# Designing an antibody against a MarR family regulator

Target, a Streptomycetaceae MarR family transcriptional regulator (all residues not marked VH or VL): MSSVTETALTARWVAVTRACAQINQAAERVLSERHGLCASAFEIMDVMARADGWIRAGELSSRASRSQPQVSRLLAQMVGAGYAERKPCSSDRRGFDVRLTPSGRELFSRSVDTMEAVLQEVAESSPEVRDVMGLTVTRE

Starting Fv, numbered sequentially along each chain: VH: QVQLQQPGAELVKPGASVKVSCKASGYTFTGNHIYWVKQRPGQGLEWIGRIYHSNDDTNYNQKFKGKATLTVDKSSSTAYMQLSSLTSEDSAVYYCAIRKYALIGAFDYWGQGTSVTVSS VL: DIVMTQSQKFMSTSVGDRVSVTCKASQNIGDFLAWYQQKPGQSPKALIYSATNRLSGVPDRFTGSGSGTDFTLTISNVQSEDLAEYFCQQYYQPTFTFGAGTKLELK

Predicted starting complex, target first:
């Protein structure tokens, strides 16, 4: 009997939303404090790091679920700071390909370690996050 | 407090080399570039180059290639700039600087500057 | 190289005045511009990044504006401690370049 089918879906959506908000708030704070990165910057670095070699800037926008202007600005910041590089796309005269520099890959690696620690901490202190993520925390 | 410590002055002879240090306290260079800037009166500020602390990745202003060599001692949180084949044109104040946050474009912290004087 | 031009080398002002320091880039640099203040015998101090954003601790009387090629640093209600040299700097691409500076003096 699914007496809570409609209520359960709404309640689950609210729980997911709250859990995401808790994670995002913690991530923004710690990434900013330790690495000077916003969560959006981390996200596009993640997409670039997972790509084998160069990736089209347009594909980066699509995969990061961010607007093209937002991605373009973040890329320009990363290129200027030495964490990303770009080259003209040979198949599209107005496009360009991007990738992380060695420094960008190293910074991203440190940022991943930070994110893993943040996620662990939030999951340990938030039953809601554990429940939504399907995690079981063993208490000793 | 974040501080970048540089020696105040270096007096050197033409043709010699000098190595200017930049030591961080209250901050580690981890995940960051160290930038070097030259200042002569009437010539303004010139970016020399930058080095990424963790893997020694460098970028130089083409004007300073062969003149400046950037290095980092990771264990002591100290960056170095070596100037070679010194001439009077190299007499200037040299600053190290960092961005506190990776994507903020301004240099938030500057060393006090090292006055390098090249004279016979 | 991107040339950053500050056409006024000196500007005379009085305490309480409003002054504007201009900077022009030789090509479109978006908003990838910083402003620095330098007092005699001191290191440069960052005031503005991204053309308009004040760094922490910078008084509200400092305002950055502009984008593309034309940029302005405005100081409202000038104080005696604001008498310094002001430089713009592009960080759009290496080689990073600075303007030649504008010295703000008392009348």
């Amino acid at each position: 009997m699914s007496s809570v089918t409609e209520t359960a879906l709404t309640a689950r959506w609210v729980a997911v939303t709250r859990a995401c908000a808790q994670i995002n708030q913690a991530a923004e704070r710690v990434l900013s404090e330790r690495h000077g990165l916003c969560a959006s910057a981390f996200e596009i670095m993640d997409v670039m790091a997972r790509a084998d070699g160069w990736i089209r800037a347009g594909e980066l926008s699509s995969r990061a679920s961010r607007s093209q202007p937002q991605v373009s600005r973040l890329l320009a910041q990363m290129v200027g700071a030495g964490y990303a590089e770009r080259k003209p796309c040979s198949s599209d005269r107005r496009g360009f390909d991007v990738r992380l520099t060695p420094s960008g890959r190293e910074l991203f690696s440190r940022s991943v370690d930070t994110m893993e620690a943040v996620l662990q901490e939030v999951a340990e202190s938030s039953p809601e996050v554990r429940d939504v993520m399907g995690l079981t925390v063993t208490r000793e | 407090q974040v501080q970048l410590q540089q020696p105040g002055a270096e007096l050197v002879k033409p043709g010699a080399s000098v190595k200017v240090s930049c030591k961080a306290s209250g901050y580690t260079f981890t995940g960051n570039h160290i930038y070097w800037v030259k200042q002569r009166p009437g010539q303004g500020l010139e970016w020399i180059g930058r080095i990424y602390h963790s893997n020694d990745d460098t970028n130089y202003n083409q004007k300073f290639k062969g003149k400046a060599t950037l290095t980092v001692d990771k264990s002591s949180s100290t960056a170095y700039m070596q100037l070679s084949s010194l001439t009077s044109e190299d007499s200037a104040v040299y600053y190290c600087a960092i961005r506190k946050y990776a994507l903020i474009g301004a240099f938030d912290y500057w060393g006090q500057g090292t006055s390098v004087t090249v004279s016979s | 190289d991107i040339v950053m031009t500050q056409s006024q080398k000196f500007m005379s002002t009085s305490v309480g005045d409003r002054v504007s320091v201009t900077c022009k880039a030789s090509q479109n640099i978006g908003d990838f511009l910083a402003w620095y203040q330098q007092k005699p015998g001191q290191s440069p101090k960052a005031l503005i990044y991204s053309a308009t954003n004040r760094l922490s601790g910078v008084p509200d009387r400092f305002t950055g504006s502009g984008s593309g090629t034309d940029f302005t640093l405005t100081i409202s209600n000038v104080q005696s401690e604001d008498l310094a040299e002001y430089f713009c700097q592009q960080y759009y691409q290496p080689t990073f370049t600075f303007g030649a500076g504008t010295k703000l003096e008392l009348k």

Every structure and binding outcome here was computed, not measured.

## 1. VH positions 30, 33, 52 and 57

VH T30Q, H33V, Y52F and D57N were strongly disfavored by the calculation. No reliable complex emerged, but valine and phenylalanine could not have reproduced the original side-chain hydrogen bonds from VH His33 to the Ala81 backbone and VH Tyr52 to Glu106.

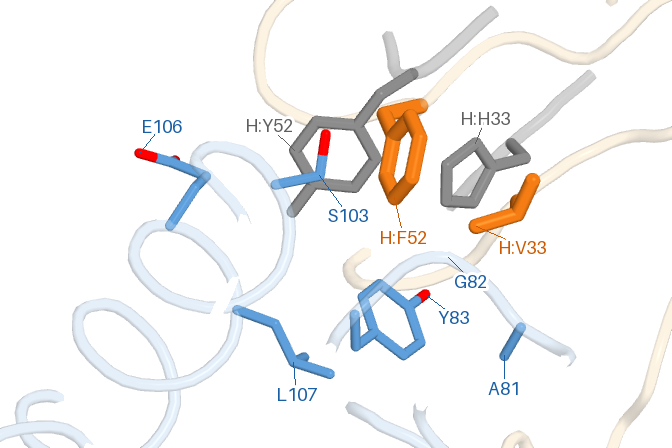
VH Y52F and H33V near Ala81, Tyr83 and Glu106, with old side chains gray, new ones orange and target residues blue. Only one of the repeated predictions is pictured each time, with dashes for its possible hydrogen bonds; the text goes by what most predictions agree on, which may be fewer bonds.

## 2. CDR-H3 and CDR-L2

With VH Y101H and VL S50I, the mutant ranked lower than the starting design. VH Tyr101 had rested against Ser32 and Gly36, while VL Ser50 had hydrogen-bonded to Arg73, which isoleucine's side chain cannot do. The mutant's placement was uncertain.

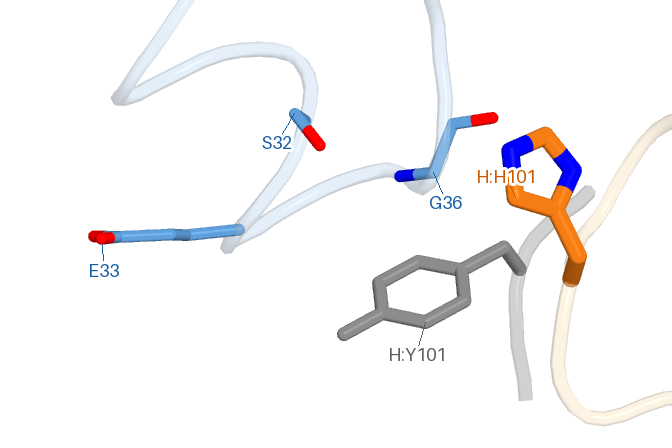
VH Y101H beside Ser32, Glu33 and Gly36.

## 3. CDR-H3 and CDR-L1

VH L103F plus VL D31W was expected to be a much weaker binder. VH Leu103 had nestled against Leu37, Gln77 and Met78, and VL Asp31 had formed a salt bridge with Arg73. Crowding and the lost charge were plausible causes, though no dependable model showed either.

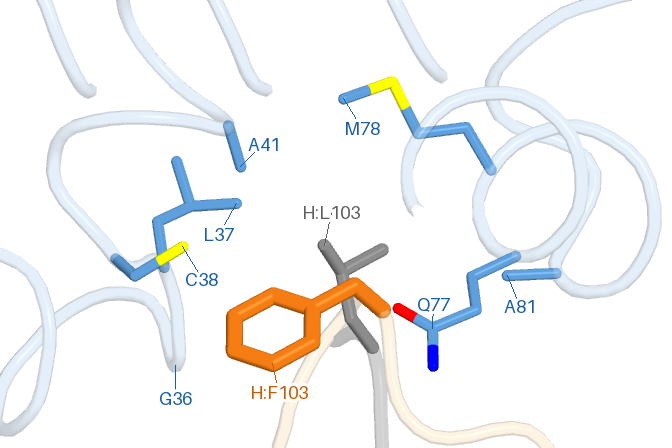
VH L103F among Leu37, Gln77 and Met78.

## 4. VH position 57

The single swap VH D57E ranked higher and became the incumbent. Aspartate had hydrogen-bonded to Ser103; glutamate, one methylene longer, also reached that residue's backbone and packed against Pro102. This probably suited the start of the helix, where exposed backbone amides welcome a carboxylate. VH Asn55 also gained a bond to Ser103, while VH Gly31 lost its backbone bond to Tyr83.

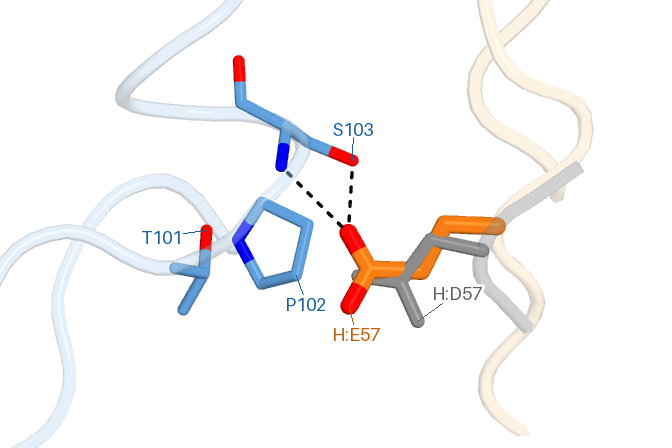
VH D57E beside Thr101, Pro102 and Ser103.

## 5. Swaps across four loops

The calculation disfavored VH G31F, Y52F and R99Q with VL F32T. VH Phe31 gained packing on Arg110, and VH position 99 remained marginal. VH Phe52 kept the tyrosine's packing without its hydrogen bond to Glu106, and the smaller VL Thr32 held Ala76 but lost Gln77. Those losses may have outweighed the gains.

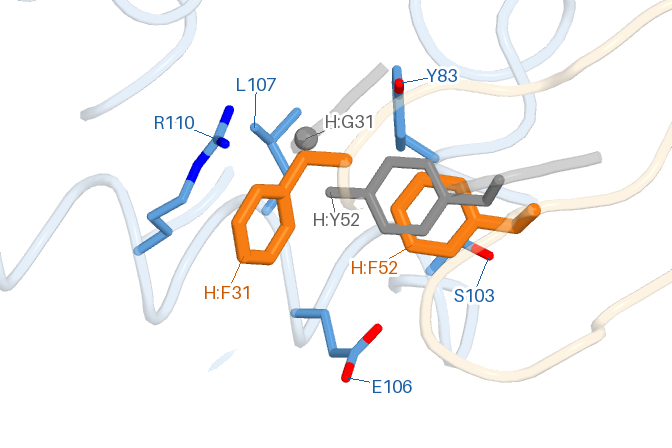
VH Y52F and G31F near Tyr83, Glu106 and Arg110.

## 6. VH positions 31 and 103

Pairing VH G31E with L103Y ranked far below the incumbent. The glycine had only grazed the target, whereas the leucine had lain against Leu37, Gln77 and Met78. A bulky, polar ring there was a likely problem, but without a trustworthy pose the swaps could not be separated.

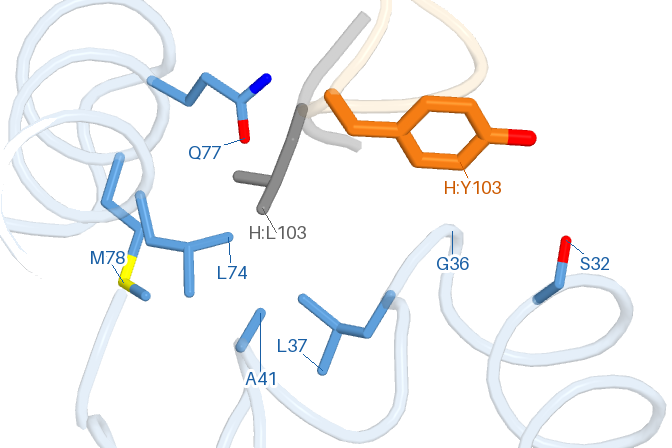
VH L103Y near Leu37, Gln77 and Met78.

## 7. CDR-H2

VH R50Y, S54K, N55L and E57W left the ranking about level, and the incumbent stayed. VH Tyr50 lost arginine's bonds to the Gly80 and Ala81 backbone. VH Leu55 and Trp57 exchanged hydrogen bonds to Ser103 for packing around Pro102. VH Lys54 formed a salt bridge with Glu106 but approached the like-charged Arg110. Gains and losses apparently cancelled.

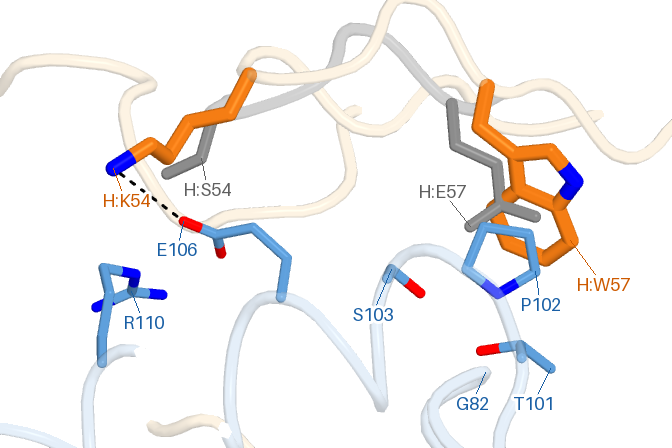
VH E57W and S54K near Pro102, Glu106 and Arg110.

## 8. CDR-H2 and CDR-L3

A much weaker binder was expected from VH Y52L with VL Y92R. Leucine lacked the ring and hydroxyl that had engaged Tyr83, Ser103 and Glu106, and the new arginine replaced a tyrosine lying near Arg86, risking repulsion. Both explanations remained guesses, as the complex could not be modelled confidently.

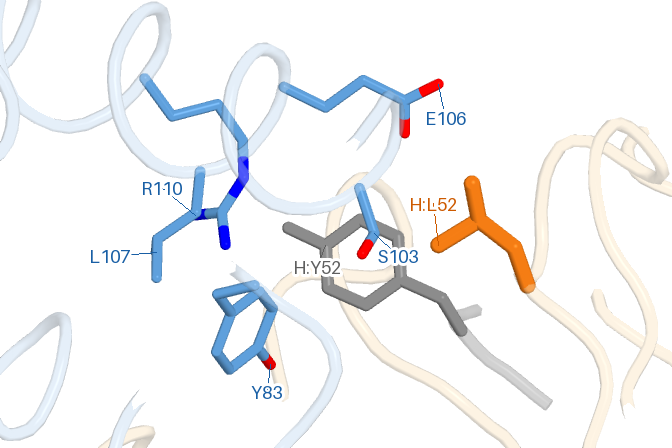
VH Y52L near Tyr83, Ser103 and Glu106.

## 9. CDR-H1 and CDR-L3

VH H33W with VL Y91S was favored by the calculation, and both swaps were carried forward. Tryptophan preserved histidine's hydrogen bond to the Ala81 backbone and its packing on the Gly82–Tyr83 loop, giving up a bond to Tyr83 while reaching Ser103. VL Tyr91 had only brushed Gly80, and serine made no lasting contact. The larger VH ring was the likelier contributor, though it was not tested alone.

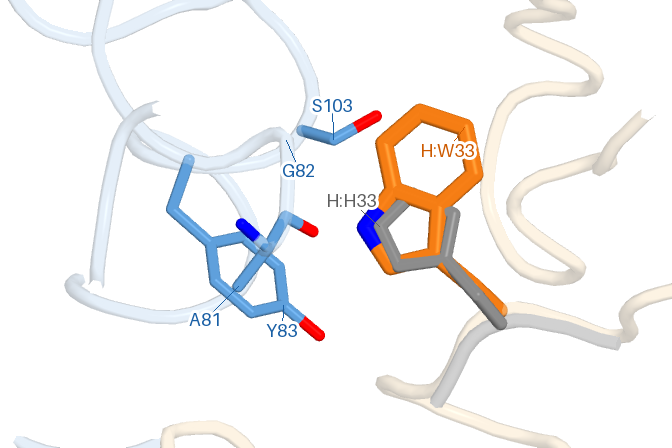
VH H33W against Ala81, Gly82, Tyr83 and Ser103.

## 10. CDR-H1, CDR-H3 and CDR-L1

Combining VH G31E and Y101Q with VL G30L and F32L gave a mutant expected to be a stronger binder, and it became the incumbent. VH Glu31 formed a salt bridge with Arg110, and VL Leu30 packed on Arg73, both where glycine had offered little. VL Leu32 still covered Ala76 and Gln77, while VH Gln101 let go of Ser32 and Gly36. VH Tyr52 moved its hydrogen bond to Arg110, leaving Glu106 to VH Ser54 and Asn55. Engaging both arginines plausibly helped.

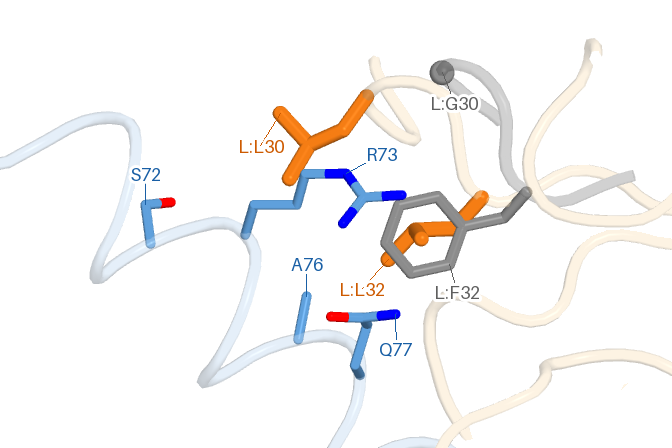
VL F32L and G30L along Arg73, Ala76 and Gln77.

## 11. The three VL loops

VL L32Y, S50T, Y92K and P94A ranked far lower. These positions had lined the Arg73–Val79 stretch of helix, and VL Tyr92 had by then hydrogen-bonded to Arg86 on a strand. Lysine might have been repelled there, but no credible pose was available to check.

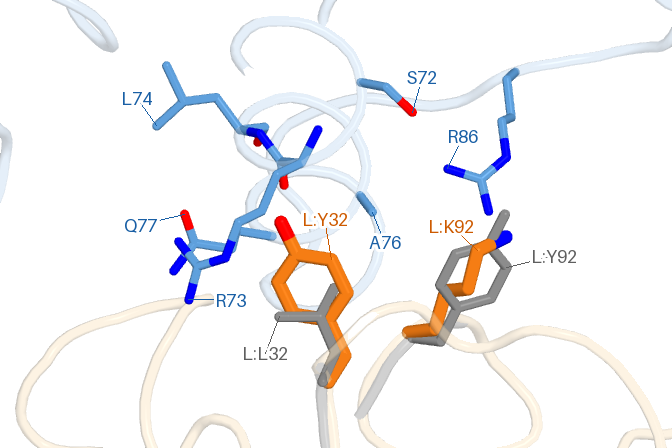
VL Y92K and L32Y, laid onto the earlier design's pose, near Ala76, Gln77 and Arg86.

## 12. VH position 55

The calculation was essentially indifferent to VH N55K, so asparagine stayed. Lysine gave up the hydrogen bonds to Ser103 and Glu106 and found no steady partner. VH His53 picked up Glu106 instead, suggesting that this loop could redistribute its bonds.

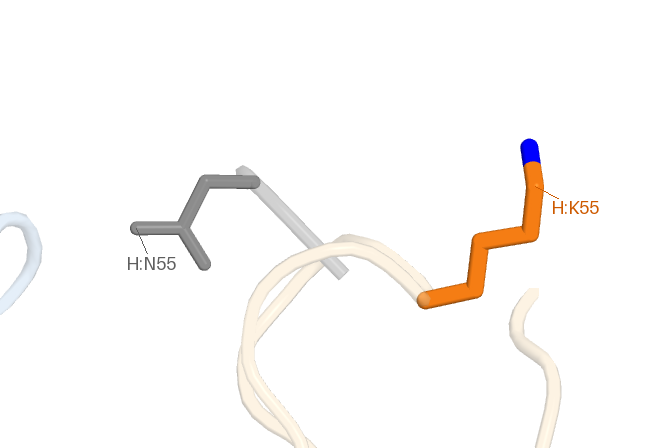
VH N55K, with the old binder laid onto the new pose and no target residue close enough to draw.

## 13. Three VH positions and CDR-L3

VH E31D, W33H and E57D with VL Q93D were heavily disfavored by the calculation. VH Asp31 kept the Arg110 salt bridge, and VL position 93 had little contact either way. However, VH His33 lost the Ala81 bond and Ser103 packing, and VH Asp57 fell short of bonding to Ser103. Undoing these two earlier swaps probably accounted for much of the drop.

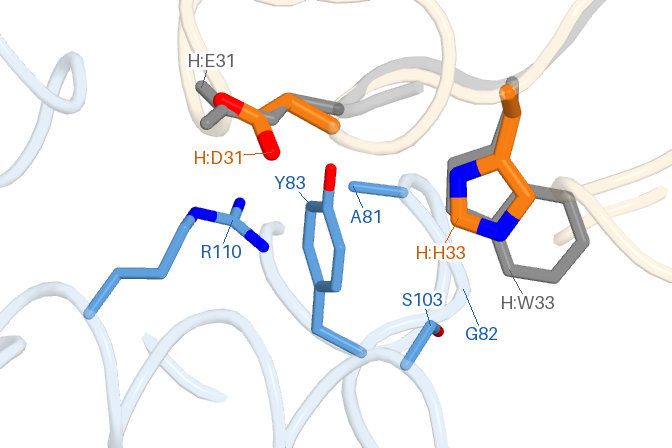
VH W33H and E31D near Ala81, Tyr83 and Arg110.

## 14. CDR-H1, CDR-H3 and CDR-L3

The mutant carrying VH E31W, W33T and L103I with VL Y92W ranked far lower. It removed the charge facing Arg110, the ring over Gly82 and Tyr83, and the hydroxyl near Arg86, and it reshaped the side chain against Leu37. Its pose was too uncertain to apportion blame.

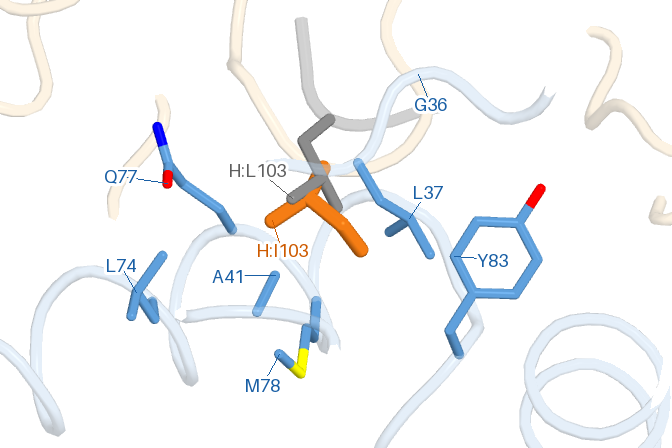
VH L103I near Leu37, Gln77 and Met78.

## 15. CDR-H2 and CDR-H3

VH Y52L, E57N, A102Y and L103D were expected to make a far weaker binder. VH Leu52 lost Tyr83 and Arg110, and VH Asn57 retained only its bond to Ser103. VH Asp103 kept a backbone bond to Gln77 but none of leucine's packing. VH Tyr102 spread across Leu37, Met78 and their neighbors, which alanine had hardly engaged, yet apparently could not compensate.

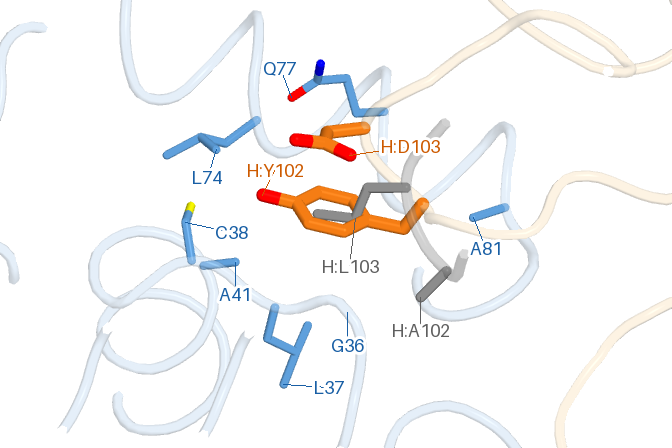
VH A102Y and L103D near Leu37, Ala41 and Gln77.

## 16. VH position 105

VH G105L ranked about the same as the incumbent and was not kept. Leucine added packing on Gln77, Gly80 and Ala81 where glycine had none. The contacts did not explain why this brought no gain.

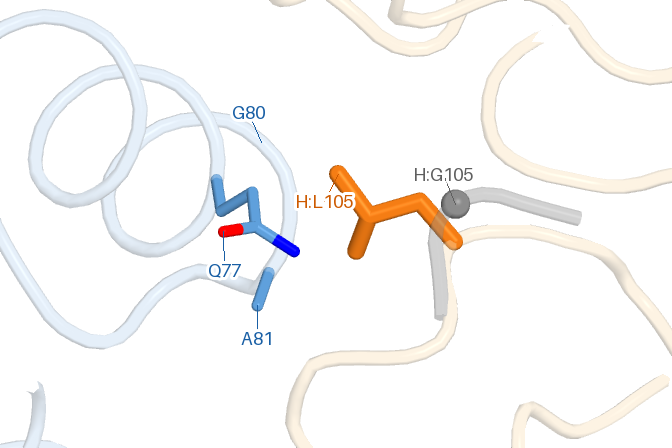
VH G105L against Gln77, Gly80 and Ala81.

## 17. CDR-H1, CDR-H2 and CDR-L1

The calculation strongly disfavored VH W33I and E57M with VL D31S and L32Q. No convincing complex formed. The swaps removed side chains that had bonded to Ala81, Ser103 and Arg73 and made the contact with Ala76 more polar, so several losses may have compounded.

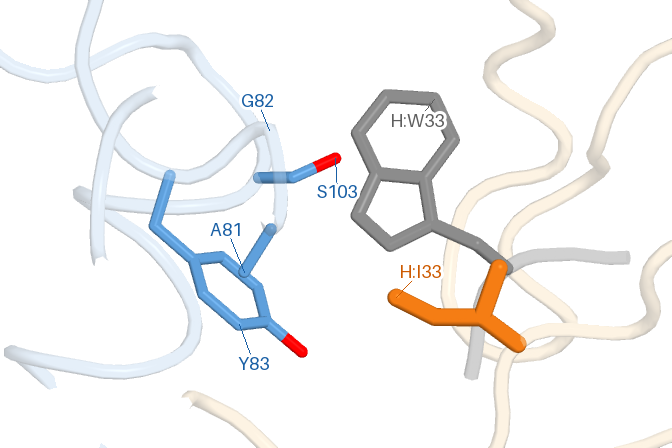
VH W33I near Ala81, Gly82 and Tyr83.

The best design overall was mutant 10, carrying VH G31E, H33W, D57E and Y101Q with VL G30L, F32L and Y91S. It ranked far above the start, with a confidently predicted interface.

Final sequence: VH: QVQLQQPGAELVKPGASVKVSCKASGYTFTENWIYWVKQRPGQGLEWIGRIYHSNDETNYNQKFKGKATLTVDKSSSTAYMQLSSLTSEDSAVYYCAIRKQALIGAFDYWGQGTSVTVSS VL: DIVMTQSQKFMSTSVGDRVSVTCKASQNILDLLAWYQQKPGQSPKALIYSATNRLSGVPDRFTGSGSGTDFTLTISNVQSEDLAEYFCQQSYQPTFTFGAGTKLELK

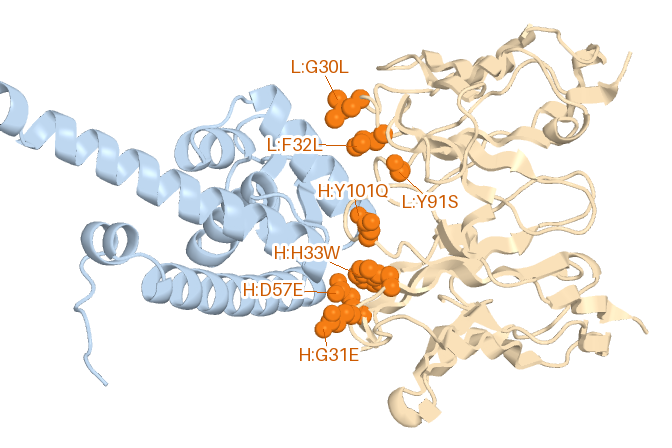
The final complex, with the target pale blue, the binder pale orange and side chains differing from the start as orange spheres.

## What this target wants

Along the Pro102–Arg110 helix, the predictions favored acidic side chains at both ends: glutamate at VH 57 for Ser103, the only gain isolated by a single swap, and glutamate at VH 31 for Arg110. Between them they favored tyrosine at VH 52, and over Ala81–Tyr83, tryptophan at VH 33, both rings that pack and hydrogen-bond.

On the other side, the favored design placed leucine at VH 103 against Leu37 and Met78, and at VL 32 against Ala76 and Gln77. VL Leu30, Asp31 and Ser50 surrounded Arg73, and VL Tyr92 met Arg86.

The predictions argued against replacing VH Tyr52 or Leu103, putting small side chains at VH 33, removing the VL 31 charge, or placing a positive charge at VL 92, although all these lessons came from combined swaps. Lysine at VH 55 and leucine at VH 105 were tolerated but offered no predicted advantage.